Edits to a nanobody modelled against a Friedmanniella response regulator receiver domain

Target, a response regulator receiver domain-containing protein from Friedmanniella: MIRVLVADDHPFVRAGVAELLKSAEGVELVGQCADGAEVVQVADALEPDVIVMDVDTPVQSGFEATRQLMSRHPDLRVIILSVSVVTGGGPAMAARAGAVGYILKGQPAHLLEAVRAVAAGGTAWPPTFTPPTNEAEPGR

Starting nanobody: QVQLQESGGGLVQAGGSLRLSCAVSGISVSDAQMYWYRQAPGKQRELVAIIETNGRLAYADSAKGRFTISRDNTKNTVYLQMDNLKPEDTAVYYCNANDIADFYWGQGTQVTVSS

In silico complex, binder last:
Amino acid sequence: MIRVLVADDHPFVRAGVAELLKSAEGVELVGQCADGAEVVQVADALEPDVIVMDVDTPVQSGFEATRQLMSRHPDLRVIILSVSVVTGGGPAMAARAGAVGYILKGQPAHLLEAVRAVAAGGTAWPPTFTPPTNEAEPGR
Amino acid sequence: QVQLQESGGGLVQAGGSLRLSCAVSGISVSDAQMYWYRQAPGKQRELVAIIETNGRLAYADSAKGRFTISRDNTKNTVYLQMDNLKPEDTAVYYCNANDIADFYWGQGTQVTVSS
């Protein structure tokens, strides 16, 4: 059972994600929050496997929330949601923050496959983005 | 329309107990993730406890072992039982519900723990 936390303040995106996840075998929506500032506390309590993170949360950006989550939970898998690849900081910023995937809000049908892929240790990047296979070693 | 109304706060001496209630209308508590948060003056709002739609419970470290979240689906009410209260538990406590459509907040109830 893949336990998913969603951080997004946009009701229609959340409704689409929740409906998709409710129909999915082996996936459970365990929590929701509207704000990157709250997601860290909620993740600490719920211990999800995957977080679906909106990049444009009101108080704290999804990129900053991702950095905080990765510093506390290095094994956590974060997928960024954004309105487009050229807005919201793009896939390169998501990868630098420690995310393992980047999905467009206009393509929610791809989200379930992304959740399964990242939960299995893989990634979920747009076809036009090639993340670094080996980032520079930490501490360089 | 969805409404959440907290009650049960008040003044209590350290070591005492309180039970907070969150009466909900407009949605079913069994269809939402239900949360308790608290906010002390000059501090950021912090999570206290969660009850997931499937009934699984989660707690912040500050609440573990002392607080219990529960719900009564027939009364459409969520509770926070607070035991062994300490002065640092003094805060306004908020009930929060998250369903598919939106996030909903109550007005809060004041808990004051005197030493």
């Amino acid at each position: 059972m893949i336990r998913v936390l969603v951080a997004d303040d946009h009701p229609f995106v959340r409704a689409g994600v929740a409906e998709l996840l409710k129909s999915a075998e082996g996936v459970e929506l365990v929590g929701q929050c509207a704000d990157g500032a709250e997601v860290v506390q909620v993740a600490d309590a719920l211990e999800p496997d995957v977080i679906v993170m909106d990049v444009d949360t009101p108080v704290q950006s999804g990129f900053e929330a991702t950095r905080q989550l990765m510093s506390r939970h290095p094994d956590l898998r974060v997928i960024i949601l954004s309105v487009s690849v050229v807005t919201g900081g793009g896939p390169a910023m998501a990868a630098r923050a420690g995310a393992v995937g980047y999905i467009l809000k206009g393509q929610p049908a791809h989200l379930l496959e992304a959740v399964r892929a990242v939960a299995a240790g893989g990634t979920a990047w747009p076809p036009t983005f090639t993340p670094p296979t080996n980032e520079a070693e930490p501490g360089r | 329309q969805v409404q959440l109304q907290e009650s049960g706060g008040g003044l209590v001496q350290a070591g005492g107990s309180l039970r907070l209630s969150c009466a909900v209308s407009g949605i079913s508590v069994s269809d939402a993730q239900m949360y308790w948060y608290r906010q002390a003056p000059g501090k950021q709002r912090e999570l206290v406890a969660i009850i997931e739609t499937n009934g699984r419970l989660a707690y912040a470290d500050s609440a573990k072992g002392r607080f219990t979240i529960s719900r009564d689906n027939t009364k459409n009410t969520v509770y926070l039982q607070m035991d062994n209260l300490k002065p640092e538990d003094t805060a306004v406590y908020y009930c929060n519900a998250n369903d598919i459509a939106d996030f909903y907040w109550g007005q809060g109830t004041q808990v004051t723990v005197s030493s």

Residues were numbered sequentially along each chain, without an antibody numbering scheme. All structures were predictions, and each effect was judged from a computed interface score, with nothing measured in the laboratory.

The starting nanobody lay across the target's Glu28 to Ala34 stretch, largely strand, and the helix carrying Glu38 to Leu46. Its framework residues Tyr37, Arg45 and Leu47 met that helix, CDR1 lay against Gly31 and Gln32, and CDR2 reached Arg3, Glu28, Ala45 and Leu46. CDR3 extended past Gln32 to a second helix, at Arg14 and Ala18. A script chose the edits and applied them to the template, meaning the best design so far. Every edited position belonged to the nanobody.

Mutant 1. Ala58Gly and Tyr59Val in CDR2, combined with Asn98Gln in CDR3, ranked worse than the starting design. Ala58 had rested against the target's Ala45 and Leu46, Tyr59 had grazed Ala45, and Asn98 had hydrogen-bonded to the backbone of target Gln32. The mutant could not be placed reliably. Losing the alanine methyl or lengthening the amide may have spoiled the fit, but the edits were not separated, and none was kept.

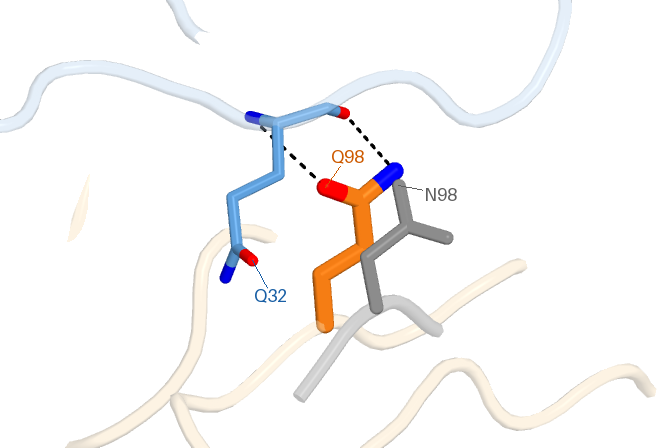
Asn98Gln beside target Gln32, with the old side chain in gray, the new one in orange and the target in blue. These views use one predicted model apiece and draw its polar contacts as dashes; only those that persist from model to model count as bonds in the text.

Mutant 2. Phe103Val in CDR3 left the modelled interaction about as strong as before. The ring had covered the target's Arg14, Gln32, Cys33 and Ala34, whereas valine only brushed Arg14. Nanobody Asn98 meanwhile gained packing against Gln32. The ring's contacts therefore seemed dispensable or easily offset. The template was unchanged.

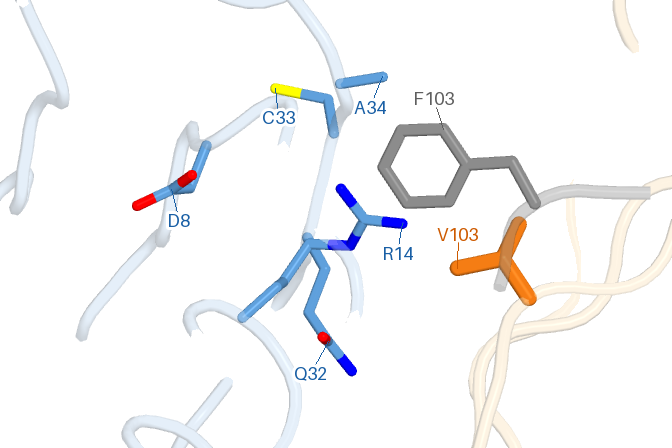
Phe103Val with target Asp8, Arg14, Gln32, Cys33 and Ala34.

Mutant 3. Gln33Ile in CDR1 was predicted to improve binding. Glutamine had packed against target Gly31 alone, while isoleucine also reached Val30. Nanobody Asn98 gained packing and a further hydrogen bond with Gln32, although Tyr35 lost touch with target Val42. A branched hydrocarbon probably suited the nonpolar Val30 and Gly31 surface better than an amide, which is costly to remove from water. This mutant became the template.

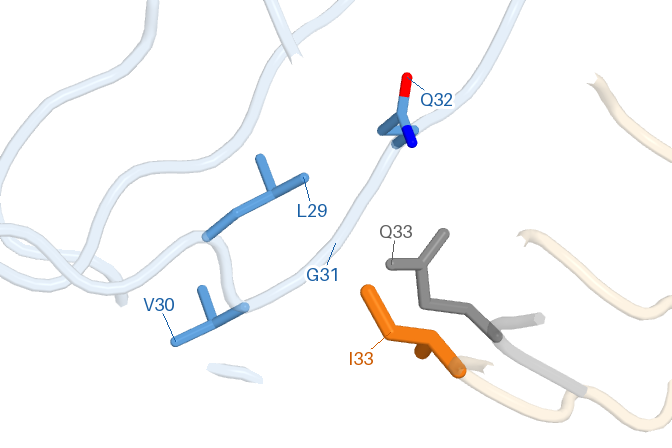
Gln33Ile with target Leu29, Val30, Gly31 and Gln32.

Mutant 4. Tyr59Pro in CDR2 was superior by the score. Both residues made only glancing contact with target Ala45, so the contacts did not explain the gain. Proline restricts the backbone and may have steadied the neighbouring Ala58. Pro59 joined Ile33 in the template.

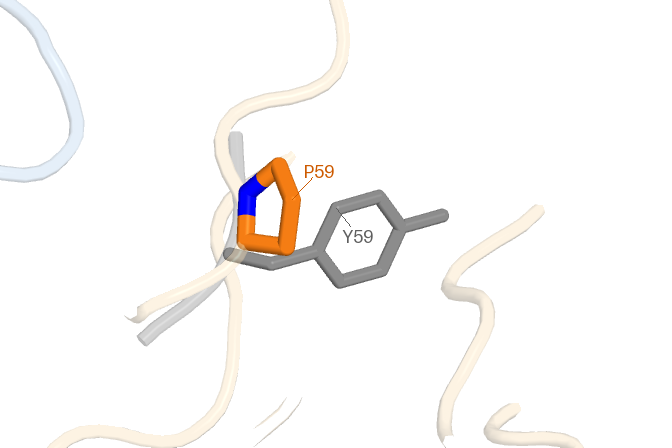
Tyr59Pro, with no target residue near enough to be drawn.

Mutant 5. Ala32Tyr in CDR1, together with Ile100Val and Phe103Ile in CDR3, made the modelled interaction much stronger. Position 32 had no consistent target contact before or after. Ile100 had lain against the target's Ala18 and Leu21; Val100 nestled among Val6, Ala18, Leu29 and Gln32, and its backbone hydrogen-bonded to Arg14. Phe103 had touched Asp9, Gln32, Cys33 and Ala34 in the template, whereas Ile103 packed only against Arg14. Nanobody Asp99 gained packing and a salt bridge with target Lys22, while Asp61 came near the like-charged target Asp44. The two smaller side chains may have let CDR3 settle between helix and strand, although this mutant could not apportion the credit. All three edits were carried forward.

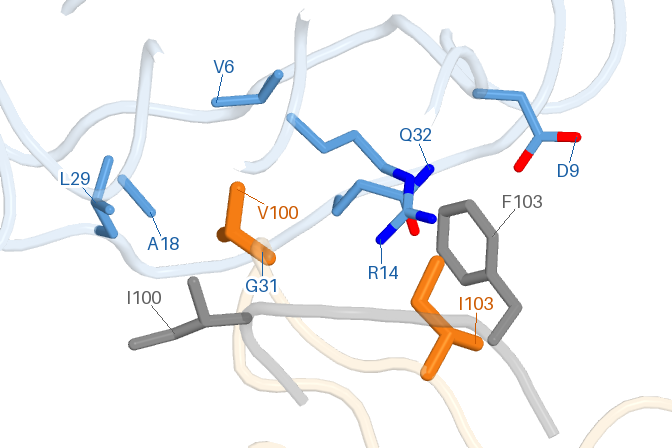
Ile100Val and Phe103Ile with target Val6, Asp9, Arg14, Ala18, Leu29, Gly31 and Gln32.

Mutant 6. Thr53Phe in CDR2, with Val100Tyr and Ala101Thr in CDR3, was predicted to destabilize the complex severely. Thr53 had only skimmed target Glu28, Val100 had occupied the hollow around Val6, Ala18 and Leu29, and the Ala101 backbone had bonded to Arg14. No dependable binding geometry emerged. Tyrosine was plausibly too large for the valine's place, but the other two edits also added bulk. All were discarded.

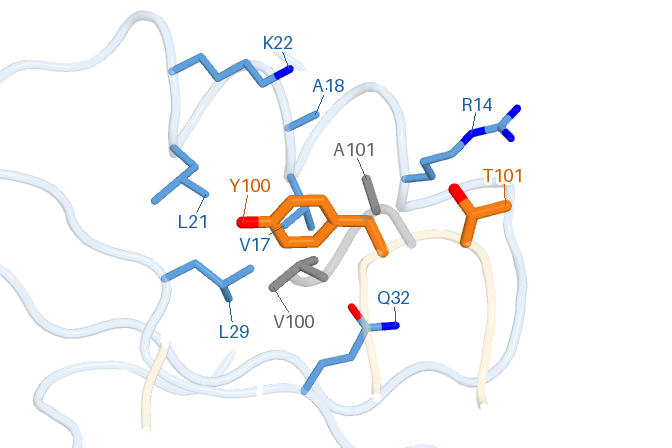
Val100Tyr and Ala101Thr with target Arg14, Val17, Ala18, Leu21, Lys22, Leu29 and Gln32.

Mutant 7. Ile103Asp in CDR3 ranked far worse than the template and was dropped. Isoleucine had packed against target Arg14, and the mutant's placement was uncertain. Although aspartate can pair with arginine, this position appeared to favor nonpolar contact, perhaps with the arginine's hydrocarbon stem. The nearby target Asp9 may also have repelled a carboxylate.

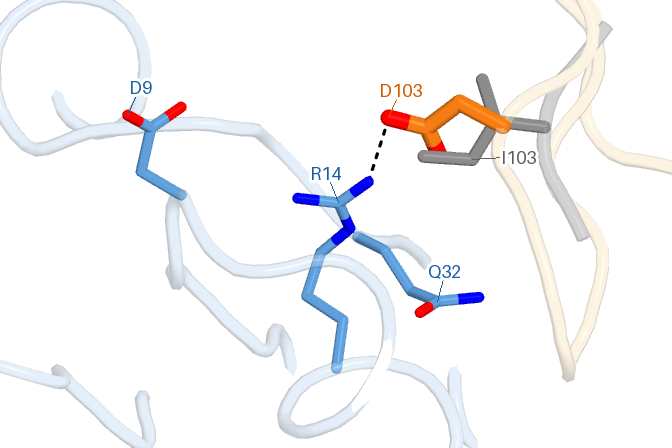
Ile103Asp with target Asp9, Arg14 and Gln32.

Mutant 8. With Ala101Pro in CDR3, the modelled interaction became much weaker. Proline packed against the target's Arg14 and Ala15, but the backbone hydrogen bond to Arg14 disappeared. Nanobody Tyr35 also lost its bond to the Gln32 backbone, Ala58 left Leu46, and Glu52 no longer lay near Glu28. New hydrogen bonds from Tyr37 to target Glu38 and from Arg56 to the Ala45 backbone, plus a salt bridge from Arg56 to target Glu47, did not compensate. Proline lacks a backbone NH and constrains the loop, which may have shifted the whole nanobody. Ala101 was retained.

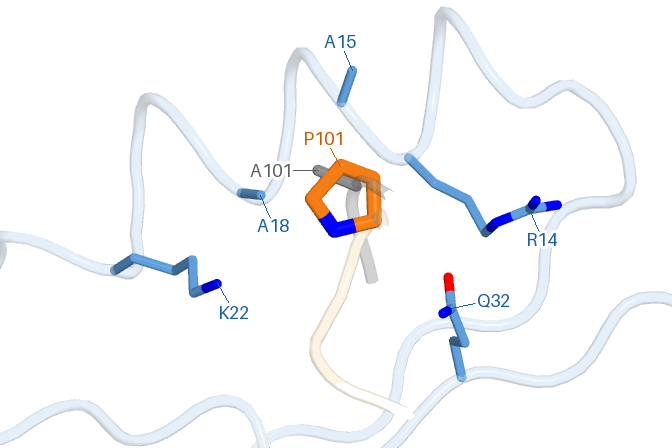
Ala101Pro with target Arg14, Ala15, Ala18, Lys22 and Gln32.

Mutant 9. Ile33His in CDR1, with Glu52Gln and Ala58Arg in CDR2, was predicted to impair binding greatly. In the template, Ile33 touched target Val30, Glu52 formed a salt bridge with Arg3, and Ala58 sat against Ala45 and Leu46. The mutant yielded no trustworthy complex. It removed a pairing charge and put polar groups at two nonpolar contacts, any of which could have been responsible. The template stood.

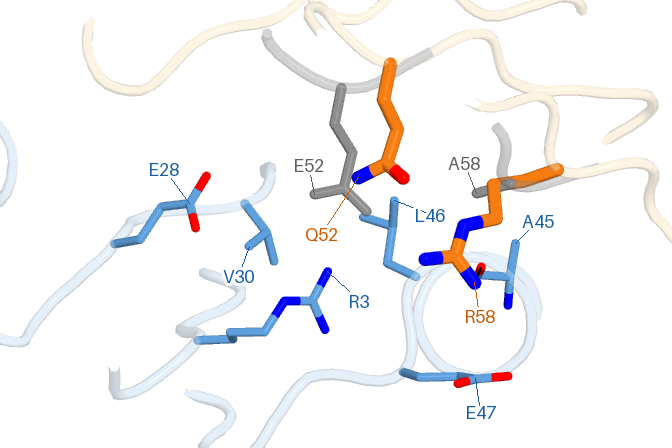
Ala58Arg and Glu52Gln with target Arg3, Glu28, Val30, Ala45, Leu46 and Glu47.

Mutant 10. Ile103Phe, which restored the original CDR3 residue, was far inferior by the score. Isoleucine's packing against target Arg14 gave way to an unresolved arrangement of the two proteins. Phenylalanine had been tolerated in the earlier templates, so its effect evidently depended on context. With Tyr32 and Val100 present, CDR3 may have sat where the ring no longer fitted. Ile103 stayed.

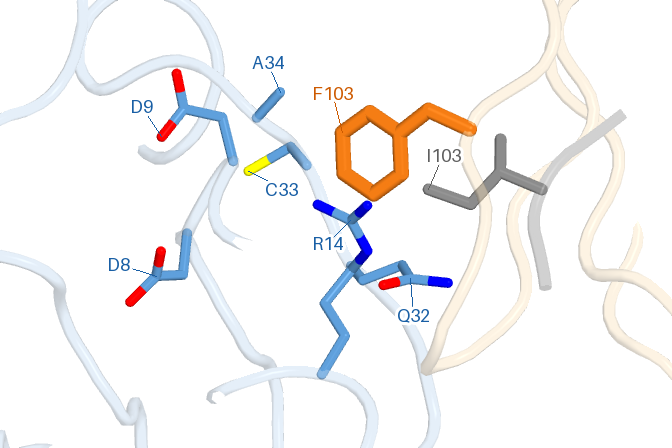
Ile103Phe with target Asp8, Asp9, Arg14, Gln32, Cys33 and Ala34.

Mutant 11. Glu52Tyr in CDR2 was predicted to destabilize the complex markedly and was set aside. Glutamate had paired with target Arg3 and packed against Leu46, despite lying near the like-charged Glu28. The tyrosine mutant was not positioned with confidence. Any relief of repulsion was apparently outweighed by the missing salt bridge or the bulk of the ring.

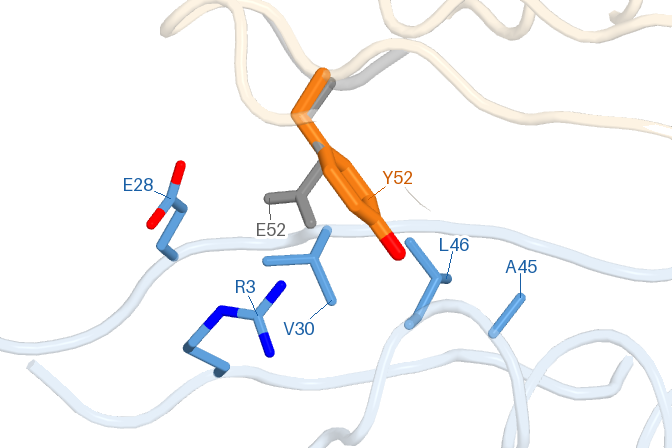
Glu52Tyr, laid onto the template's pose, with target Arg3, Glu28, Val30, Ala45 and Leu46.

Mutant 12. Asp99Pro in CDR3 greatly weakened the modelled interaction. Aspartate had engaged target Lys22 through a salt bridge, packing and a backbone hydrogen bond, and no reliable complex was obtained with proline. The edit both removed the charge and restricted the backbone, so either could have unseated the loop. Asp99 was kept.

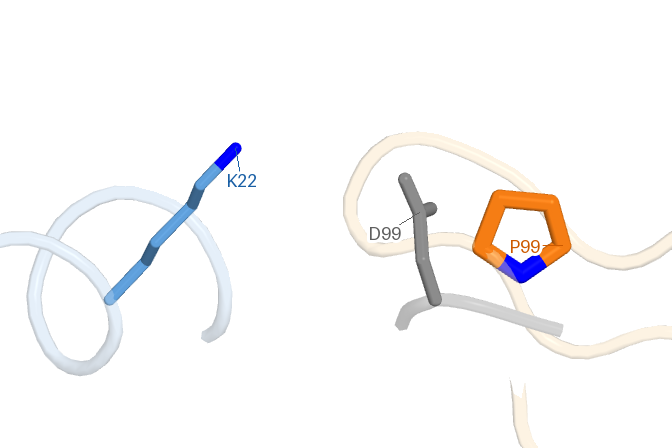
Asp99Pro with target Lys22.

Mutant 13. Tyr35Ile in CDR1 ranked far below the template. Tyrosine had hydrogen-bonded to the backbone of target Gln32, and the mutant's orientation on the target was left in doubt. Isoleucine is shorter and has no hydroxyl, so it presumably left that backbone group without a partner. The edit was not adopted.

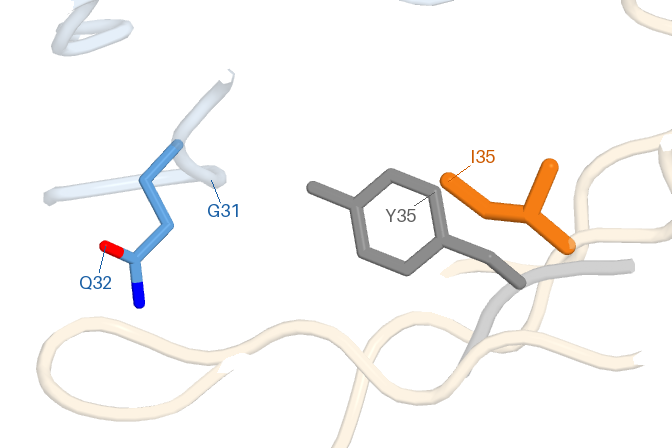
Tyr35Ile with target Gly31 and Gln32.

Mutant 14. Arg56Asp in CDR2 was predicted to impair binding severely. Arginine had lain near the like-charged target Arg3 while hydrogen-bonding to the Leu46 backbone. The charge reversal might have seemed complementary to Arg3, yet it gave no well-defined complex. A short carboxylate probably could not replace the long hydrogen-bond donor, and may have been repelled by target Glu47. Arg56 remained.

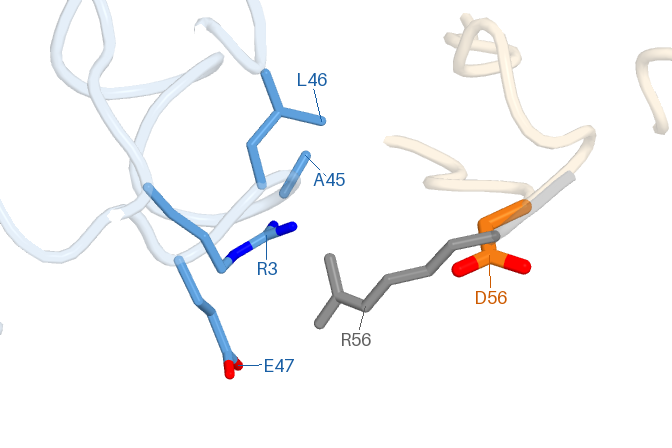
Arg56Asp with target Arg3, Ala45, Leu46 and Glu47.

Mutant 15. Tyr35His in CDR1, Arg56Leu in CDR2 and Ile103Asn in CDR3 together were much inferior by the score. The replaced residues had supplied hydrogen bonds to the target backbone at Gln32 and Leu46, and packing against Arg14. The mutant's position could not be established. Histidine has less reach than tyrosine, leucine has no side-chain donor, and asparagine is polar, so each was a possible cause. None was carried forward.

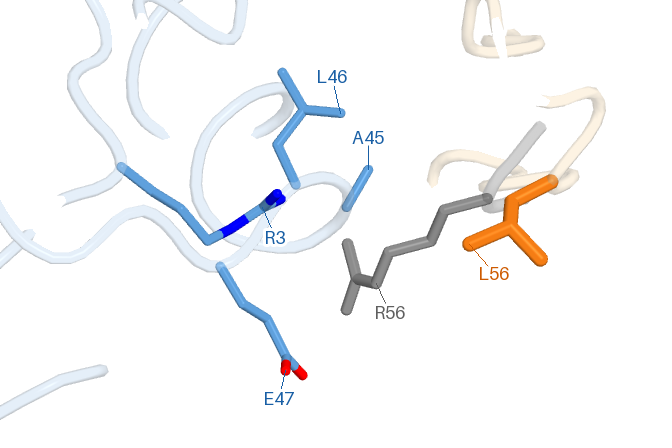
Arg56Leu with target Arg3, Ala45, Leu46 and Glu47.

Mutant 16. Glu52Met in CDR2 made the modelled interaction far weaker, and the template was retained. Methionine could in principle pack against target Leu46 as glutamate had, but could not form the salt bridge to Arg3, and no convincing placement resulted. Since this flexible side chain fared poorly, as tyrosine had, the lost charge was a likelier explanation than bulk alone.

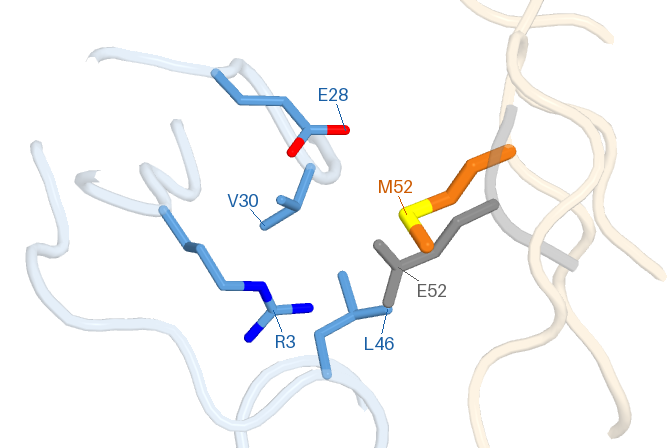
Glu52Met with target Arg3, Glu28, Val30 and Leu46.

Mutant 17. Ala58Leu in CDR2, with Asn98Met and Asp99Glu in CDR3, ranked far worse and was discarded. Ala58 had packed against the target's Ala45 and Leu46, Asn98 had hydrogen-bonded to and packed against Gln32, and Asp99 had paired with Lys22. The mutant had no dependable bound arrangement. Glutamate preserved the charge, but all three side chains grew and the amide at 98 was lost. Crowding and the missing bond were both plausible, and no edit was isolated.

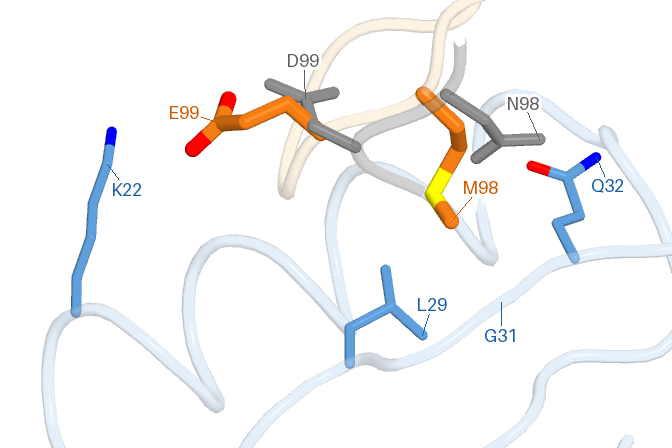
Asn98Met and Asp99Glu with target Lys22, Leu29, Gly31 and Gln32.

The best design overall was mutant 5, which carried Ala32Tyr, Gln33Ile, Tyr59Pro, Ile100Val and Phe103Ile. It ranked far better than the starting design, and its interface was predicted with confidence.

Final nanobody: QVQLQESGGGLVQAGGSLRLSCAVSGISVSDYIMYWYRQAPGKQRELVAIIETNGRLAPADSAKGRFTISRDNTKNTVYLQMDNLKPEDTAVYYCNANDVADIYWGQGTQVTVSS

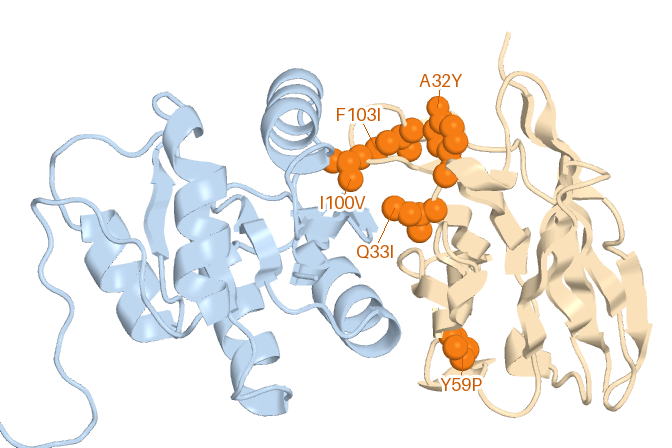
The final complex, with the target in pale blue, the nanobody in pale orange and the side chains that differ from the start as orange spheres.

The predictions favored a binder with compact nonpolar side chains flanked by specific polar contacts. Single edits supported isoleucine at 33 against target Val30, isoleucine at 103 against Arg14 in the final CDR3, and proline at 59 for reasons the contacts did not reveal. They also favored keeping Glu52 opposite target Arg3, Asp99 opposite Lys22, Tyr35 and Arg56 as partners for the target backbone at Gln32 and Leu46, and Ala101 with its backbone bond to Arg14.

Support was less direct for Val100 among the target's Val6, Ala18 and Leu29, Ala58 against Ala45 and Leu46, Asn98 at Gln32, and Tyr32, because these positions changed only in combinations. The framework contacts of Tyr37 and Arg45 with target Glu38, and of Leu47 with Gln41 and Val42, persisted but were never tested.

The predictions argued against proline at 99 or 101, aspartate or phenylalanine at 103 in the final loop, an uncharged residue at 52, and loss of the long hydrogen-bonding side chains at 35 and 56. Added bulk at 58 or 100 was also suspect. A nearby like charge was a poor reason to replace a residue, since both Glu52 and Arg56 had one and every substitution tried at either ranked far worse.